# Side-chain substitutions at a nanobody interface

The target was an AbrB/MazE/SpoVT family DNA-binding domain-containing protein from a Chloroflexota bacterium.

Target sequence: MEQPDPDFEPHVMSALEPGERIRLRARATDAVLAVTDRRLVVAAPDRVALAMPIEAIRRIQFDIERNRPATLVIVPERASFEAQVLSIPPEHYQAAAEAMVAIGHELAPIDPAEDRSSNR

Starting nanobody, numbered sequentially along the chain: EVQLVESGGGLVEAGGSLRLSCVASGLTDSTHVMAWFRQVPGQEREFVSHIVWRADYTYYADSVKGRFTISRDNAKNAMYLQMNELKPDDTAVYYCAALGNLVTLSREPESYDFWGQGTQVTVSS

Computed backbone of the complex, before any changes:
């Protein structure tokens, strides 16, 4: 589990509900992804970009390119929420992978036909 | 400085196809999202589609889903919009746009920092 970052930590903590605990953090270039016992929180330096129940996440994509930070895309179940794009440096891949596993264990089943159509 | 230049617009009969191109210059490694918007005179710009530049993620407005396909060629710094089964309601000026802030994949035009000058698409009935 990665350590708190003072640039993002106030926004992560401000998004939490009483008694909600952070389980995992994954550091991105310009954001932190936090997985709590209830929700997924994405905090940028100036705001909370996303705070929603983990079961409201349709999927997470992780795309790796050589010699560049990886791209992590978080796709909400409802179209009314906006997807998030995070740049993950190689030194943070392990934390991102752990977060994706934790989120994946709690995701609702996805309708592949509709999801692939929306993603195209 | 990011510069975007659209091309490929024109006149086409209903049911026809066009392919729009957007060539970008000045993109940085932090530019992750490019989009197509369209505008009919007297109306606000309407979201059409966006693509994450370095990932396999695209999203389409309901009005074009299944008919339009967004794609990219990273080697050429180009984005494309393949428009099939065109309808008169698709008539508009089409704009290429890019986000400088890359955490949230916005569908609102005011969130996009860089814009092309537009290319006219006219679909006759």
């Amino acid at each position: 589990m990665e350590q708190p970052d003072p640039d993002f930590e106030p926004h992560v903590m401000s998004a939490l509900e009483p008694g909600e605990r952070i389980r995992l953090r994954a550091r991105a270039t310009d954001a932190v992804l936090a997985v709590t016992d209830r929700r997924l929180v994405v905090a940028a330096p100036d705001r909370v970009a996303l705070a929603m129940p983990i079961e409201a996440i349709r999927r997470i994509q992780f795309d790796i390119e050589r010699n560049r930070p990886a791209t992590l895309v978080i796709v909400p179940e409802r179209a009314s929420f906006e997807a998030q794009v995070l740049s993950i440096p190689p030194e943070h891949y392990q934390a991102a992978a752990e977060a994706m596993v934790a989120i994946g264990h709690e995701l609702a089943p996805i309708d592949p036909a509709e999801d692939r159509s929306s993603n195209r | 400085e990011v510069q975007l230049v659209e091309s490929g617009g024109g006149l086409v009969e209903a049911g026809g196809s066009l392919r729009l191109s957007c060539v970008a210059s000045g993109l940085t490694d932090s530019t992750h999202v490019m989009a197509w918007f369209r505008q009919v005179p007297g109306q606000e710009r309407e979201f059409v589609s966006h693509i994450v530049w370095r990932a396999d993620y695209t999203y389409y407005a309901d009005s074009v889903k299944g008919r339009f396909t967004i794609s990219r060629d990273n080697a050429k710094n180009a984005m494309y919009l393949q428009m099939n089964e065109l309808k008169p309601d698709d008539t508009a000026v089409y704009y290429c746009a890019a986000l400088g802030n890359l955490v949230t994949l916005s569908r609102e035009p005011e969130s996009y920092d860089f814009w092309g000058q537009g290319t006219q698409v006219t679909v006759s009935s």

All structures and binding outcomes were computed, and none was measured.

## CDR1, CDR2 and the middle of CDR3

The H32S and Y57L variant was dropped, as it was predicted to bind far worse than the starting nanobody. In the binder, His32 had grazed target Ser87, while Tyr57 had covered target Val73, Val75 and Ala83. The variant could not be placed reliably. Leucine may have covered that hydrophobic patch less well than an aromatic ring, but either substitution could have been responsible.

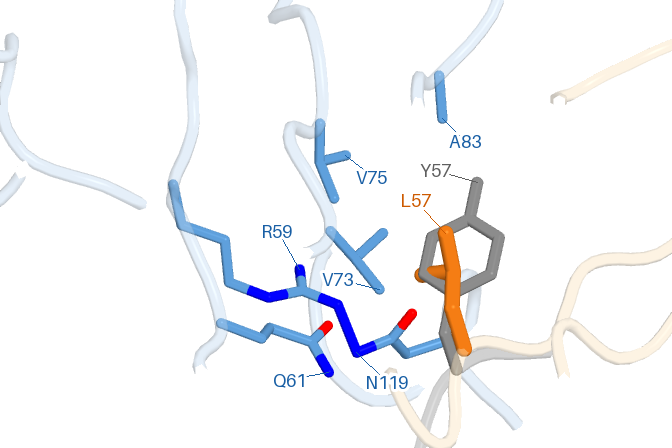
Y57L is overlaid on the parent pose near target Val73, Val75 and Ala83, with the old side chain gray, the new one orange and target residues blue. Here and below, any dashes link polar atoms that lie close in one sampled model; some don't hold up in repeat predictions, and the text doesn't count them.

With H32R, T104S and S106T, the modelled complex seemed more tightly bound, and this variant became the parent sequence. Binder Arg32 formed a salt bridge with target Asp30 and lay against target Val85. Ser104 kept threonine's hydrogen bonds to target Arg47 and Gln84 but not its packing, and Thr106, like serine, only brushed target Glu82. Binder Tyr57 gained contact with target Ser118, while Arg107 lost a backbone hydrogen bond to target Glu82. The new charge pair was a plausible source of the gain, although no substitution was isolated.

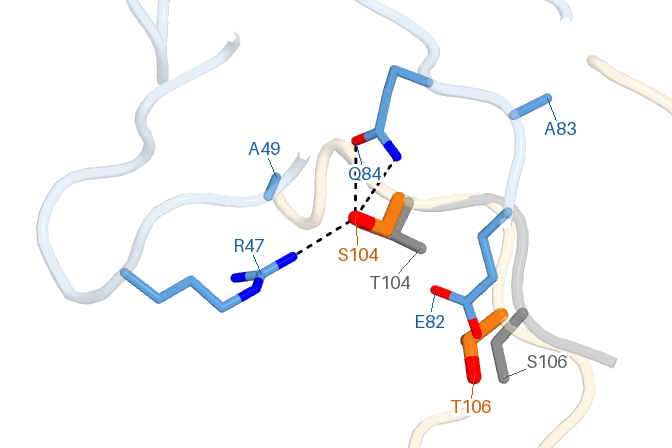
T104S and S106T are shown with target Arg47, Glu82 and Gln84.

The binder with R54D and S104N was expected to bind far less avidly than the parent sequence. Its Arg54 had paired with target Glu65, despite lying near the like-charged target Arg68, and its Ser104 had bonded to target Arg47 and Gln84. No dependable complex emerged. Aspartate might have been repelled by Glu65, or the larger asparagine might have fitted poorly in serine's place.

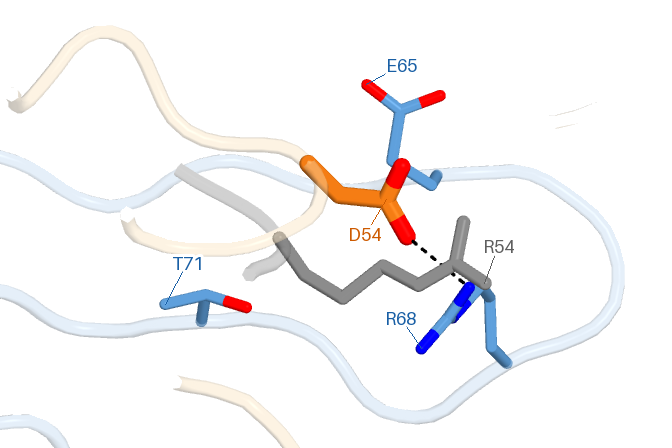
R54D is shown with target Glu65, Arg68 and Thr71.

The predicted outcome of A55G was a large loss of binding. Ala55, in the binder's CDR2, had rested against target Asp63 and Thr71, and the glycine variant found no convincing position. Glycine removes a methyl group and frees the backbone, either of which may have mattered in this particular sequence.

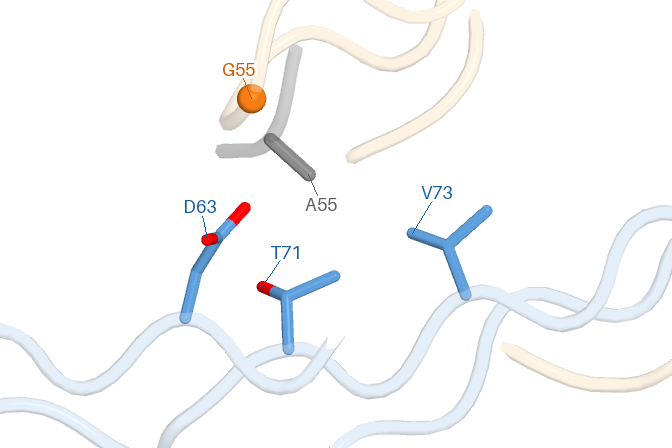
A55G is shown with target Asp63, Thr71 and Val73.

The V52Y, A55K and T58D variant was discarded, with far worse computed binding. Within CDR2, Val52 had skimmed target Thr71, Val73 and Val85, Ala55 had met target Asp63 and Thr71, and Thr58 had made backbone hydrogen bonds with target Ser118. The variant's placement was uncertain. Tyrosine and lysine may have crowded the target's strands, though the three effects could not be separated.

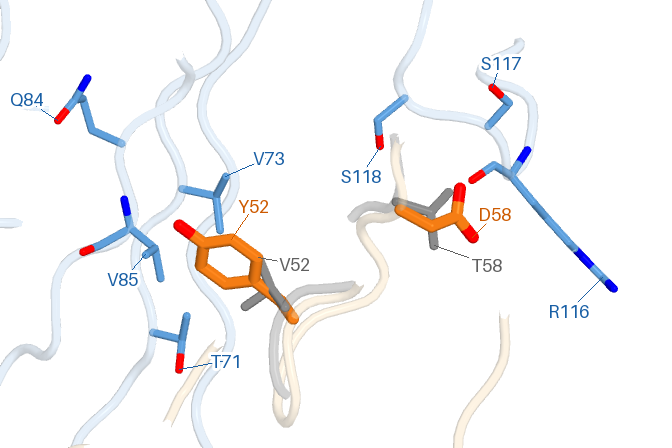
V52Y and T58D are overlaid on the parent pose near target Thr71, Val73, Val85 and Ser118.

## CDR3 along the target's strand

With S104M, the complex seemed far more loosely bound in the prediction. Binder Ser104 had hydrogen-bonded to target Arg47 and Gln84, and its replacement left no trustworthy binding mode. Methionine is longer and has no hydroxyl, so this single substitution suggested that the site suited a small hydrogen-bonding side chain.

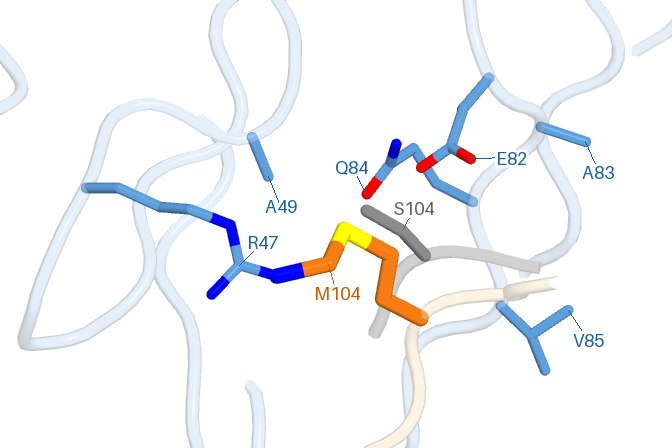
S104M is shown with target Arg47, Ala49, Glu82 and Gln84.

The binder with L105I and S111R was predicted to bind more avidly than the parent sequence, and both substitutions were carried forward. Its Ile105 kept leucine's backbone hydrogen bond to target Ala83 and its packing against Ala83 and Val85, and also reached target Gln84. Binder Ser111 had lacked a steady partner, whereas Arg111 formed a salt bridge with target Glu82, albeit close to the positive target Arg47.

Isoleucine's preference for extended backbones and the added charge pair could each have helped. Together the substitutions apparently outweighed the loss of contacts from binder Tyr57, Tyr59 and Tyr60 to Ser118 and Asn119 in the target's tail.

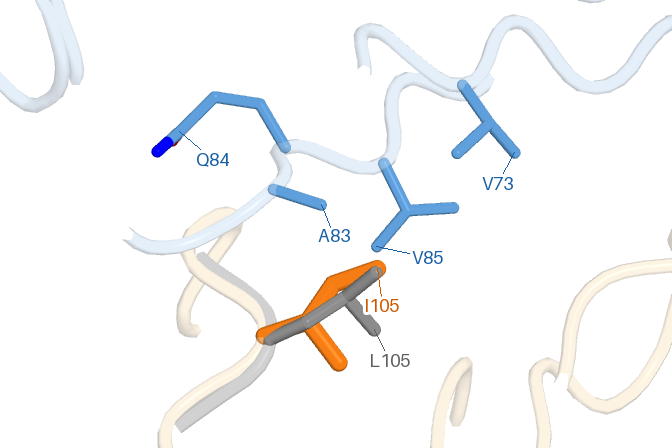
L105I is shown with target Val73, Ala83, Gln84 and Val85.

The computed outcome of I105R was a large loss of binding. Binder Ile105 had lain along target Ala83, Gln84 and Val85, and no reliable arrangement was found with arginine. A long, charged side chain probably suited this largely nonpolar contact poorly, since burying a charge means stripping away its water.

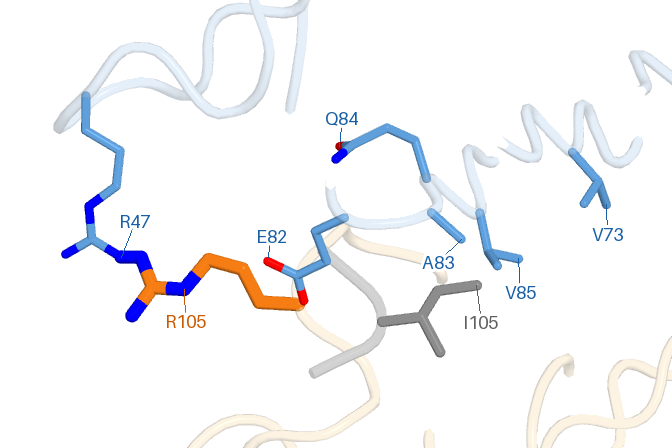
I105R is shown with target Val73, Ala83, Gln84 and Val85.

## Loop contacts across the target's strands

The D56N variant was set aside because its predicted binding was far worse. In CDR2, Asp56 had made a backbone hydrogen bond with target Gln61, whereas Asn56 made only glancing contact with target Arg59, Gln61 and Asp63. Binder Tyr57 also lost its contact with target Ala83, and Arg107 its bond to target Ala79. Aspartate and asparagine are similar in size, so the negative charge, near target Arg59, may have helped to position the loop.

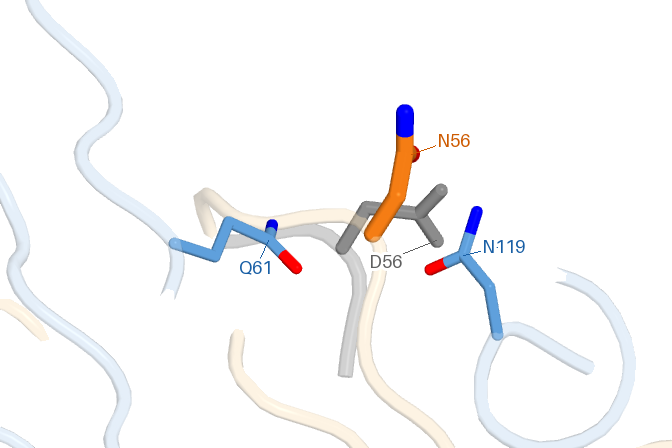
D56N is shown with target Gln61 and Asn119.

With V103W and R107F, the modelled complex seemed much more loosely bound. In CDR3, Val103 had touched target Asp30 and Leu86 and paired its backbone with target Val85, while Arg107 had hydrogen-bonded to the backbone of target Ala79. The variant had no well-defined placement. Tryptophan's bulk might have disrupted the backbone pairing, and phenylalanine could not supply arginine's hydrogen bond, so either was a possible cause.

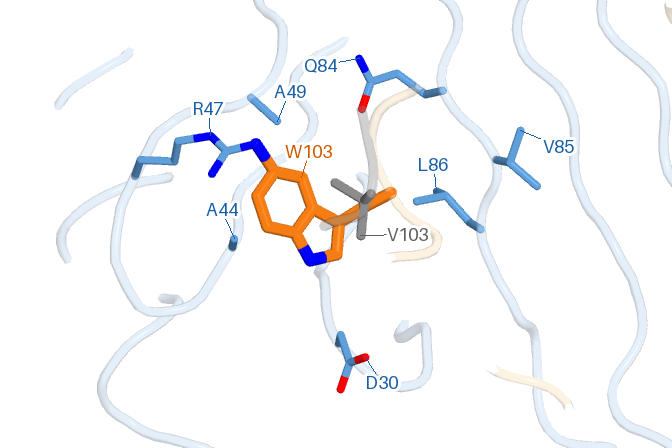
V103W is shown with target Asp30, Val85 and Leu86.

The binder with V33Y, I105Q and R107M was expected to bind far less avidly than the parent sequence. Its Val33, in CDR1, had only just reached target Val85, while Ile105 had lain along the same strand and Arg107 had bonded to target Ala79. Without a credible model of the complex, added bulk at 33, polarity at 105 and a missing hydrogen-bond donor at 107 all remained possible explanations.

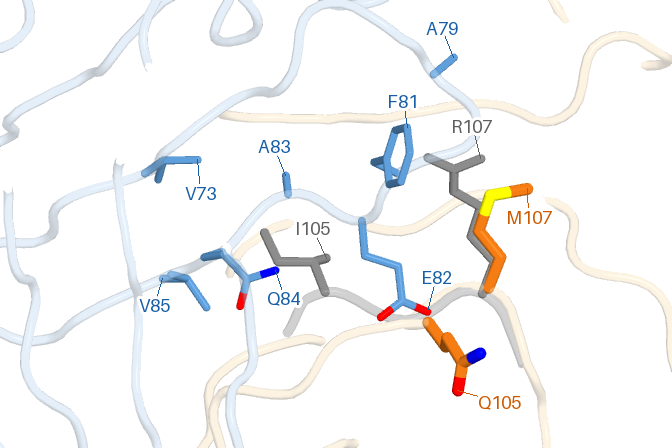
I105Q and R107M are overlaid on the parent pose near target Ala79, Ala83, Gln84 and Val85.

The outcome of I105V was a large loss of predicted binding. Binder Val105 nevertheless kept the backbone bond to target Ala83 and the packing against Ala83, Gln84 and Val85, so local contacts did not explain the result. Elsewhere, binder Val52 settled against target Val85, and binder Arg32 lost its salt bridge with target Asp30. Removing one carbon may have shifted how the whole nanobody sat.

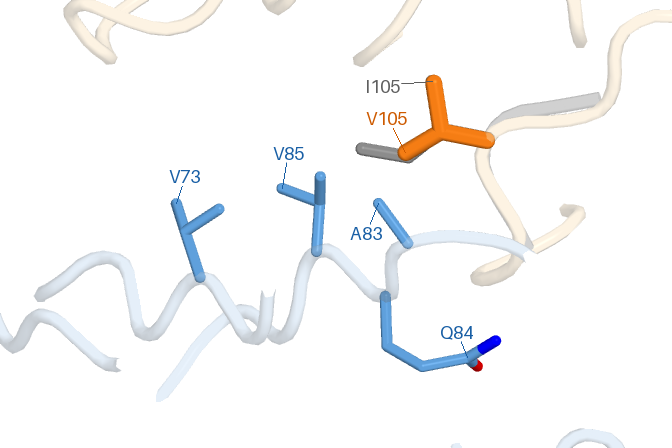
I105V is shown with target Val73, Ala83, Gln84 and Val85.

The Y57R and S104A variant was dropped, being computed to bind far worse. Binder Tyr57 had covered target Val73, Val75 and Ala83, while Ser104 had bonded to target Arg47 and Gln84 and leaned on Glu82. No clear binding mode remained. Placing a charge over the hydrophobic patch and removing serine's hydroxyl could both have been costly.

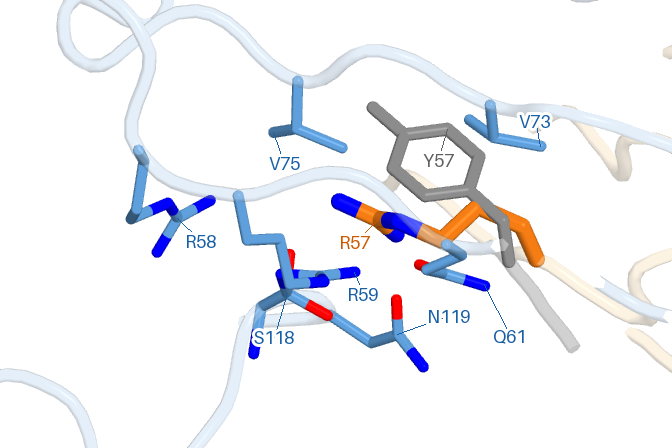
Y57R is overlaid on the parent pose near target Arg59, Gln61, Val73 and Val75.

## Around target Asp30, Arg47 and Thr71

With R32N, the predicted complex seemed far more loosely bound. In CDR1, Asn32 still lay against target Val85, but the salt bridge to target Asp30 was gone. Because the packing survived, this single substitution pointed to arginine's charge and reach as its useful features.

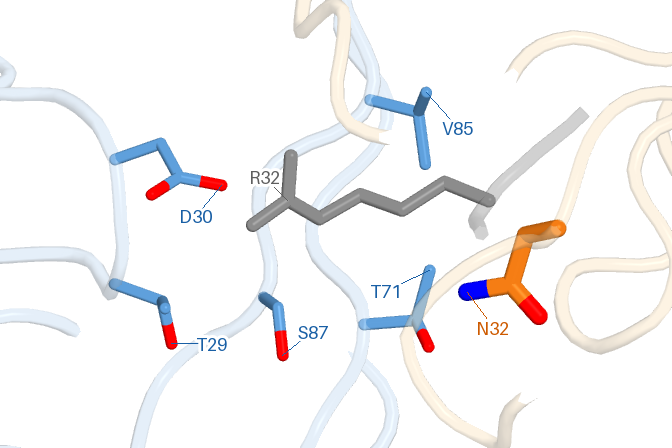
R32N is shown with target Asp30, Val85 and Ser87.

The binder with L102S was expected to bind more avidly than the parent sequence, which it replaced. In CDR3, Leu102 had only grazed target Arg47, and Ser102 made similarly light contact with target Arg47 and Val85. The firmer new contacts were in CDR2: Tyr57 met target Ser118, Thr58 made a backbone hydrogen bond with it, and Tyr59 rested against target Asn119. The benefit may therefore have been indirect, with a small polar residue letting the binder settle closer to the target's tail.

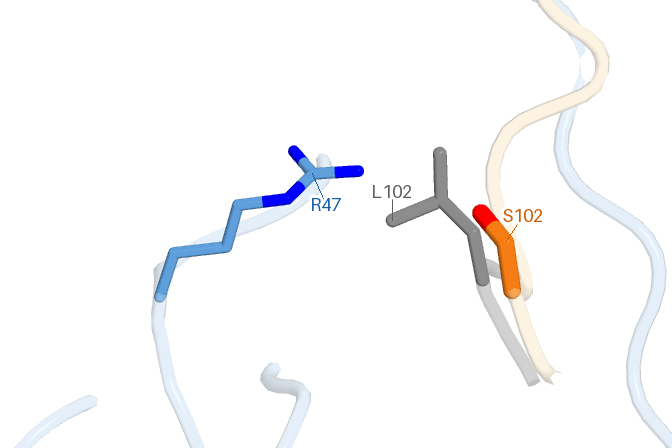
L102S is shown with target Arg47.

The predicted outcome of A55G with E108D was no real change in binding, so the parent sequence was retained. Binder Gly55 gave up alanine's contact with target Thr71 and only brushed target Asp63, while binder Tyr57 lost contact with target Ser118. Neither glutamate nor aspartate at CDR3 position 108 had a steady target partner. A55G alone had been very damaging earlier, so its cost apparently depended on E108D or on the substitutions adopted since. The contacts did not reveal which.

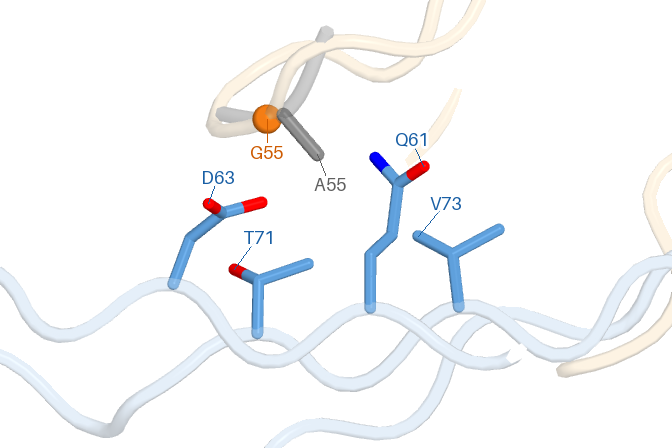
A55G is shown with target Gln61, Asp63, Thr71 and Val73.

## The whole interface

The best design carried H32R, L102S, T104S, L105I, S106T and S111R. It was predicted to bind far better than the starting nanobody, and its interface was modelled with confidence.

Final sequence: EVQLVESGGGLVEAGGSLRLSCVASGLTDSTRVMAWFRQVPGQEREFVSHIVWRADYTYYADSVKGRFTISRDNAKNAMYLQMNELKPDDTAVYYCAALGNSVSITREPERYDFWGQGTQVTVSS

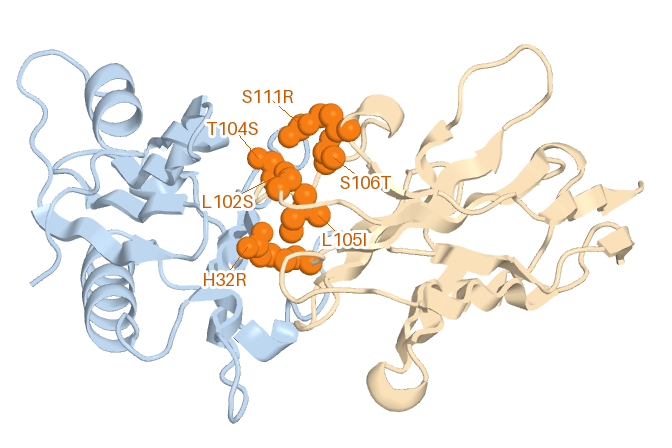
The final complex is shown with the target pale blue, the binder pale orange and the side chains that differ from the start as orange spheres.

The predictions favored a CDR3 running along the target's strand, with binder Val103 and Ile105 making backbone hydrogen bonds to target Val85 and Ala83. Binder position 105 suited a hydrophobic side chain of isoleucine's size, and position 104 a small hydroxyl-bearing one facing target Arg47 and Gln84. Serine was preferred to leucine at 102. The best design also kept the aromatic Tyr57 over target Val73, Val75 and Ala83, Asp56 beside target Gln61, and Arg107 bonded to target Ala79.

Around this core, the predictions favored complementary charges, most clearly binder Arg32 against target Asp30. Binder Asp29, Arg54 and Arg111 paired with target Arg68, Glu65 and Glu82, respectively, although none was tested alone.

The changes most clearly disfavored were neutral asparagine at binder position 32 or 56, methionine at 104, and arginine or valine at 105. Glycine at 55 was a risk that depended on the surrounding sequence. Large aromatics at 33, 52 or 103 and replacements for Tyr57 or Arg107 also looked best avoided, though those predictions came only from combined substitutions.